# Designing a minibinder for Ras association domain-containing protein 3

Target sequence: MELRRPITVRTRTNAQSHANGNGNDTAFYLPKGSINILHISSTNTVREVIEALLKKFLVADNPAKFALYKRCQKEDQVYMCKLSDREHPLYLRLVAGPNLETLSFVLREHETGDVMWEAFTIPELQNFLRILDKEEDEQLQSLKRRYSSYKEKLEEALSGVRKPG

Starting binder: SEEEEEEEAALAASGPGYFLVPPDANGELRLLPMLGLSKPPSEASPEELVRAARITLRRYAEELGYSPAEVEEAVRRFAEELAQ

Backbone model:
Amino acid sequence: MELRRPITVRTRTNAQSHANGNGNDTAFYLPKGSINILHISSTNTVREVIEALLKKFLVADNPAKFALYKRCQKEDQVYMCKLSDREHPLYLRLVAGPNLETLSFVLREHETGDVMWEAFTIPELQNFLRILDKEEDEQLQSLKRRYSSYKEKLEEALSGVRKPG
Amino acid sequence: SEEEEEEEAALAASGPGYFLVPPDANGELRLLPMLGLSKPPSEASPEELVRAARITLRRYAEELGYSPAEVEEAVRRFAEELAQ
Repeated sequence: MELRRPITVRTRTNAQSHANGNGNDTAFYLPKGSINILHISSTNTVREVIEALLKKFLVADNPAKFALYKRCQKEDQVYMCKLSDREHPLYLRLVAGPNLETLSFVLREHETGDVMWEAFTIPELQNFLRILDKEEDEQLQSLKRRYSSYKEKLEEALSGVRKPG
Repeated sequence: SEEEEEEEAALAASGPGYFLVPPDANGELRLLPMLGLSKPPSEASPEELVRAARITLRRYAEELGYSPAEVEEAVRRFAEELAQ
């Protein structure tokens, strides 16, 4: 087993980023003055890159919670777009050329809300909010069902021990 | 053959790695494509990796906002960490 230098990671375990204090804490931190290596190939998919980054940062969180964004800068405006899991980040980088200002990649959690408002029209932003609300509700309902199932099983076990007579 | 083409594509696809530097003021991780290295990073010696890091950071220093002194200090620390 290789000794690996841990990378300090600041995760957004607090869901407070939406409540007025927009979360700038979703970014991963490297030790000051450090250089690290990430080895990927042009055939690696977004999903594989996310898994490699999380492993490199020693983050035990579920990779499905994270998304990779491509970031383009044109004329002092920044455009960010979530990459689909099947895209190939290194291939996109090779096609765009060596200029970092043309294309860069950002790793963030899905629920961060780090959407660059200036890059979208108001109808698009409204639609994204509707989708986010629906996804949040679906996750809440799924969680409630899971806890209800556990509670029912526990109550059954207890009633098998406690007889009414 | 198709098998040879797949192996050649895999070798090309196993090419460069990336260097990671501290996030910028916006907290964004940037992946710097390794320059000056013609083999996978896992097969490179520490000296080859240090040379690649220096070339890469010098090439991107202005875009990253690094002074020449900051580049050399970062590379020096990288070399020390690899020697550990």

Every structure and effect on binding described here comes from computation, not experiment.

## The binder's two strands and flanking helices

Q: What happens with P16Q and P23K in the binder's first strand, plus Y60F and E62R in its second helix?

A: Predicted affinity increases sharply, making this the working design. Both prolines only grazed the target. Now Q16 hydrogen-bonds to target H39, and K23 to the backbone of target F28 and L30. F60 loses the tyrosine's bond to target P98, while position 62 remains unengaged.

The first strand changes register: binder G15, G17 and F19 pair with target S42, I40 and L38. Removing prolines, which lack a backbone NH, may permit this, though no mutation is tested alone.

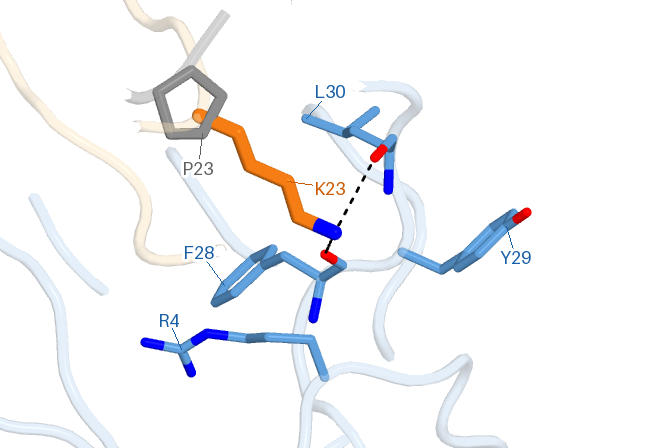
P23K near target F28, Y29 and L30, with the old side chain gray, the new one orange and target residues blue. Dashes in these pictures mark polar contacts in a single prediction; the text counts only contacts that most of the models share.

Q: How do G17V, F19M, R30E and L32H, spread over both strands, fare?

A: The variant ranks far worse and is dropped. With no reliable pose, its contacts are unknown. Binder F19 had packed against target I40, L90 and F105, and methionine may fit that hydrophobic patch poorly. Any benefit from ending binder R30's repulsion with target R71 is hidden.

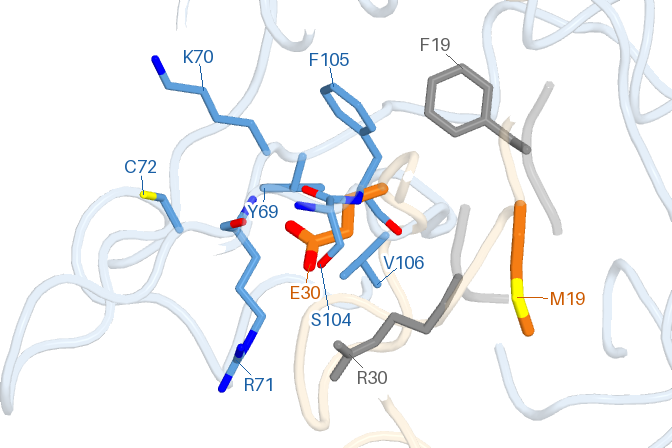
F19M and R30E, overlaid on the earlier pose, near target R71, F105 and V106.

Q: What does E81Q do in the third helix?

A: Predicted affinity increases, and the mutation is kept. The glutamate only brushed target I35, whereas glutamine hydrogen-bonds to its backbone. An amide can donate a hydrogen bond where a carboxylate cannot, which plausibly outweighs a few contacts lost elsewhere.

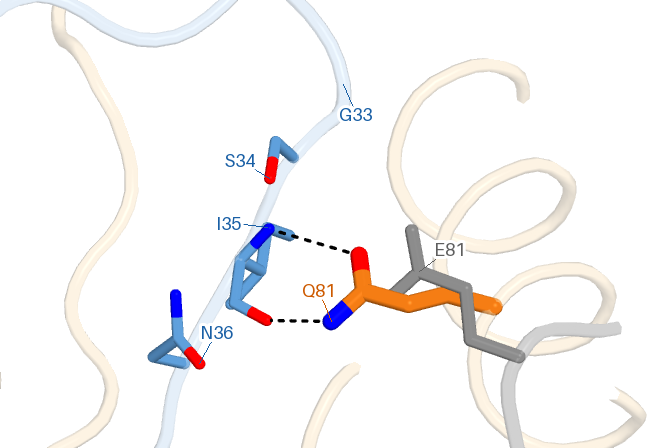
E81Q beside target S34, I35 and N36.

Q: What follows from K23E and P33D, one in each strand?

A: Predicted affinity decreases steeply, so neither is kept. Binder D33 adds a salt bridge to target R93, where proline only packed, but E23 loses the lysine's hold on target L30. The first strand also slips back to its starting register, probably costing more than the salt bridge supplies.

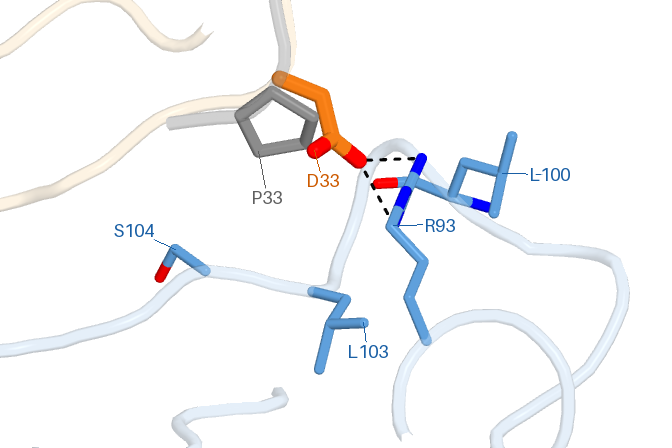
P33D near target R93, L100 and S104.

## Along the target's strands

Q: How does the binder respond to G27R in the second strand and L49K in the second helix?

A: It ranks far worse, and both are discarded. No dependable pose emerges. Binder G27 had no stable contact and L49 only skimmed target I37, so contacts explain little. Losing a flexible glycine or a hydrophobic leucine might disturb the binder's own fold.

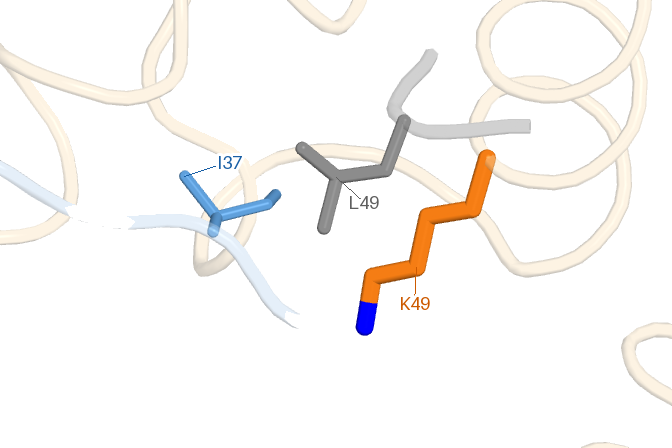
L49K, overlaid on the earlier pose, beside target I37.

Q: What about Q16Y and V21I in the first strand?

A: This pair ranks worse and is set aside. Binder Y16 trades the hydrogen bond to target H39 for packing on target L90, R93 and L94. I21 keeps valine's contacts and adds packing on target N36 and L38. However, binder G15 unpairs from target S42, suggesting that extra packing cannot make up for a frayed strand end.

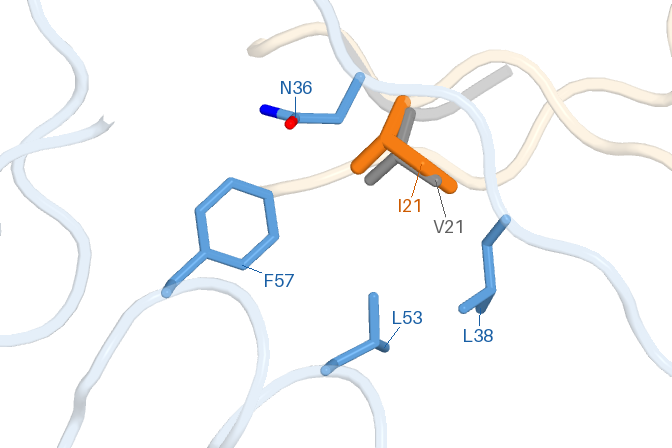
V21I among target N36, L38, L53 and F57.

Q: Where do G27A, L49I, and the third-helix mutations F78L and Q81E lead?

A: To a large decrease in predicted affinity, leaving the working design unchanged. Binder A27 gains little, and I49 loses a marginal contact. L78 gives up most of phenylalanine's packing on target I35 and I37, while E81 forfeits the bond to target I35. The pose shifts and binder G15 and G17 unpair, perhaps because the helix is less firmly seated.

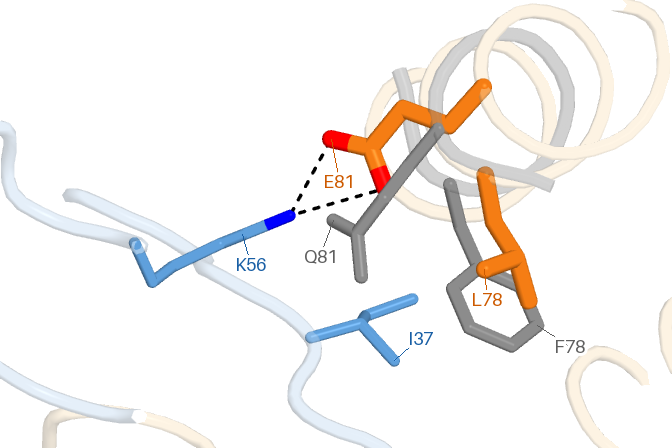
F78L and Q81E near target I37 and K56, with the old binder overlaid on the new pose.

Q: What is the effect of one serine in each strand, Y18S and L31S?

A: The variant ranks far worse and is not kept. It yields no trustworthy pose. Binder Y18 had rested on target H39, and binder L31 on target L53 and F105. Small, polar serine probably cannot replace that packing, though either mutation could be responsible.

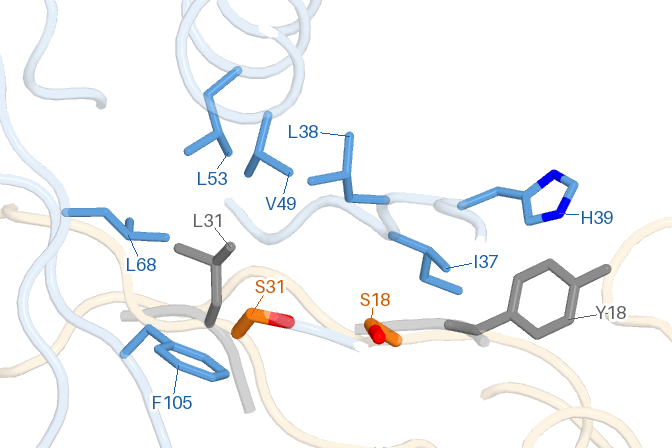
L31S and Y18S, overlaid on the earlier pose, near target H39, L53 and F105.

## The first helix and the strand pair

Q: What comes of A9L in the first helix and P22L in the first strand?

A: Predicted affinity increases, and both join the working design. Where alanine made no lasting contact, binder L9 packs on target R93, L94, G97 and P98. Binder E5 gains a salt bridge to target R93, and binder A12 meets target L90.

L22 touches target I35 less than proline did, and binder Q81 loses its hydrogen bond. The newly docked helix is thus the likelier source of the gain.

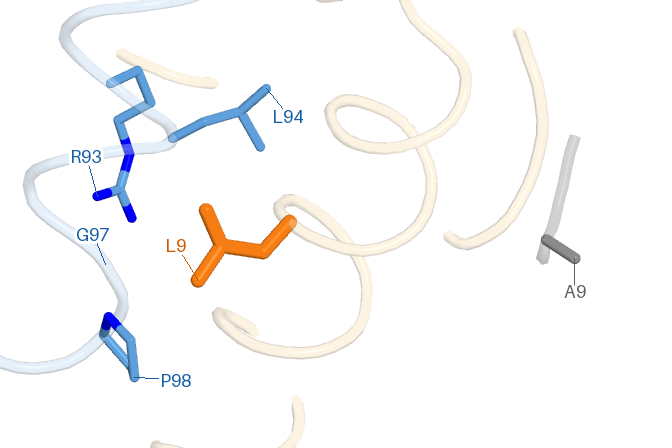
A9L against target R93, L94, G97 and P98, with the old binder overlaid on the new pose.

Q: How do G15S, just before the first strand, and V21A, within it, compare?

A: They rank worse, so the working design stands. Binder S15 loses glycine's backbone bond to target S42. A21 still pairs with target N36 but no longer reaches target L38 or L53, as expected of a shorter side chain. Binder E5 and E8 also lose their salt bridges to target R93.

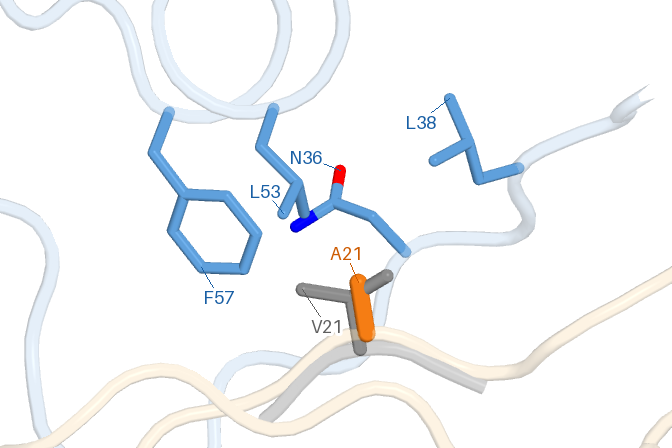
V21A near target N36, L38, L53 and F57.

Q: What results from E5D, L22E, L29V and the loop mutation Y66R?

A: Predicted affinity decreases greatly, and all are dropped. Binder D5, shorter than glutamate, loses the salt bridge to target R93, while E22 remains peripheral. V29 keeps its backbone bond to target L107 but loses leucine's packing on target F28, L53 and F57. R66 abandons tyrosine's contacts with target K32 and G33. These losses probably add up.

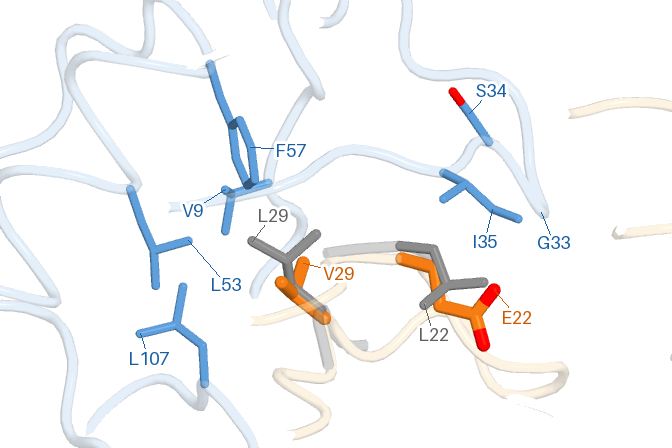
L29V and L22E, with target S34, I35, L53, F57 and L107.

Q: And E5K, E28S, L29A and F78N?

A: This variant ranks far worse and goes no further. Binder K5 and S28 lose the salt bridges to target R93 and R108, respectively. A29 retains only its backbone pairing. N78 hydrogen-bonds to the backbone of target G33 and I35 but leaves target I37. Those new bonds apparently cannot offset the lost packing and charge pairing.

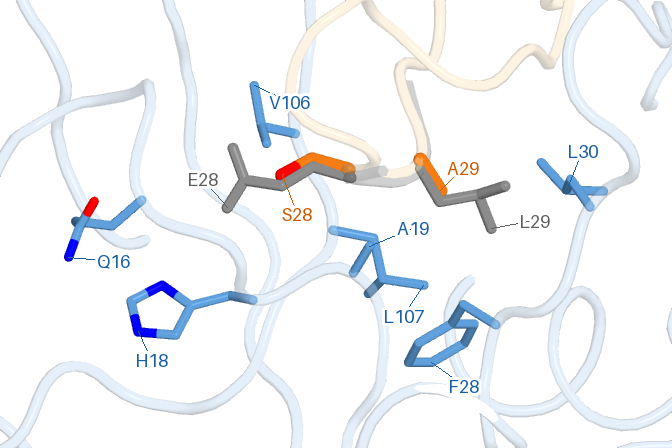
L29A and E28S near target F28, V106 and L107.

## The strand edges and nearby loops

Q: What happens when L22E is paired with E70Q in the third helix?

A: A large decrease in predicted affinity rules the pair out. Binder E22, like leucine, only skims target S34 and I35, while neutral Q70 loses the salt bridge to target K32. Binder E5's bridge to target R93 also disappears. Both variants containing L22E fare badly, but its contacts do not show why, and it is never tested alone.

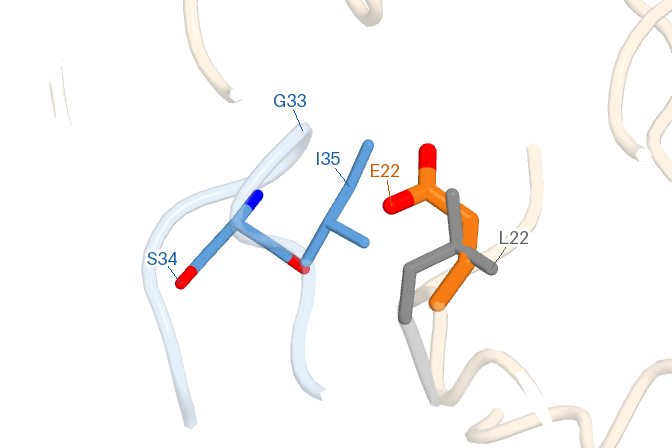
L22E beside target G33, S34 and I35.

Q: What does restoring the starting proline with K23P do?

A: Predicted affinity is essentially unchanged, and K23 stays. Proline still packs on target L30 but loses the hydrogen bond to target F28, so that bond seems dispensable. K23E's earlier result may therefore reflect the negative charge or the accompanying P33D.

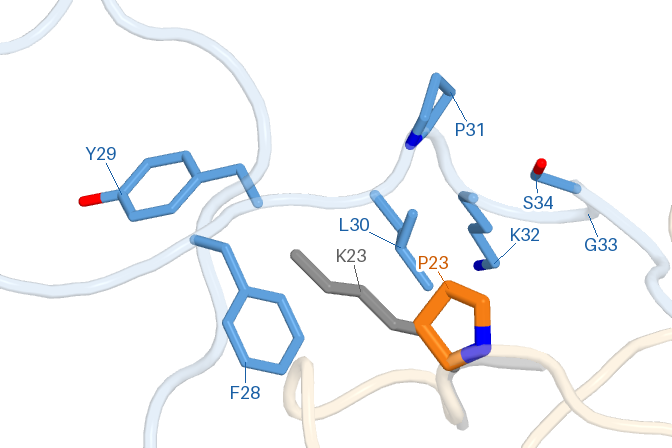
K23P near target F28, Y29 and L30.

Q: How does L32F fare in the second strand?

A: It ranks about the same, and L32 stays. The ring packs on target S104, which leucine only brushed, but this small polar residue presumably offers little hydrophobic surface to bury.

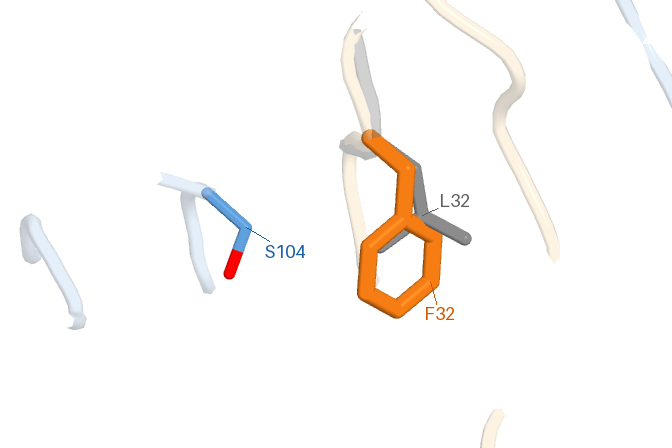
L32F beside target S104.

## The whole interface

Q: Which design ranks best overall?

A: The one carrying A9L, P16Q, P22L, P23K, Y60F, E62R and E81Q. It ranks far better than the start, with a confidently predicted interface.

Final binder: SEEEEEEELALAASGQGYFLVLKDANGELRLLPMLGLSKPPSEASPEELVRAARITLRRFARELGYSPAEVEEAVRRFAEQLAQ

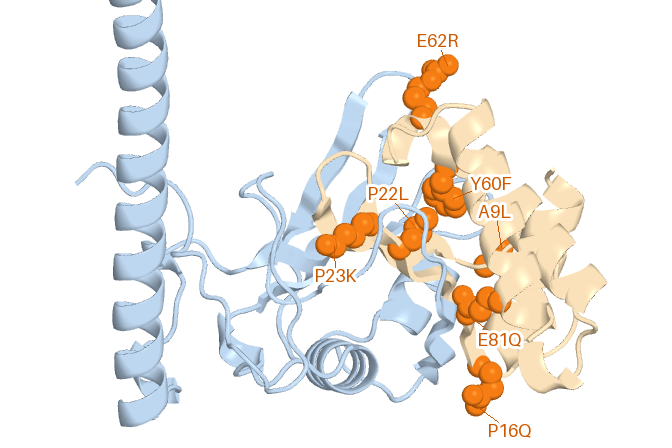
The final complex, with the target pale blue, the binder pale orange and side chains changed from the start as orange spheres.

Q: What does this target want from a binder?

A: The predictions favor backbone pairing on two edges: binder G15, G17, F19 and V21 along target S42, I40, L38 and N36, and binder L31 and L29 along target F105 and L107. Binder Q16 supplies a polar partner for target H39.

They also favor hydrophobic side chains at binder F19, V21, L29 and L31, covering target L53, F57, L90 and F105. Binder L9 suits the patch around target L94, and binder F78 suits target I35 and I37. Around these, glutamates at binder positions 5, 8, 28, 63 and 70 complement target R93, R108, R71 and K32.

Although most evidence comes from combined mutations, the predictions argue against shrinking the hydrophobic anchors, removing those glutamates, placing an acid at binder position 22 or 23, or gaining a local contact at the expense of strand pairing.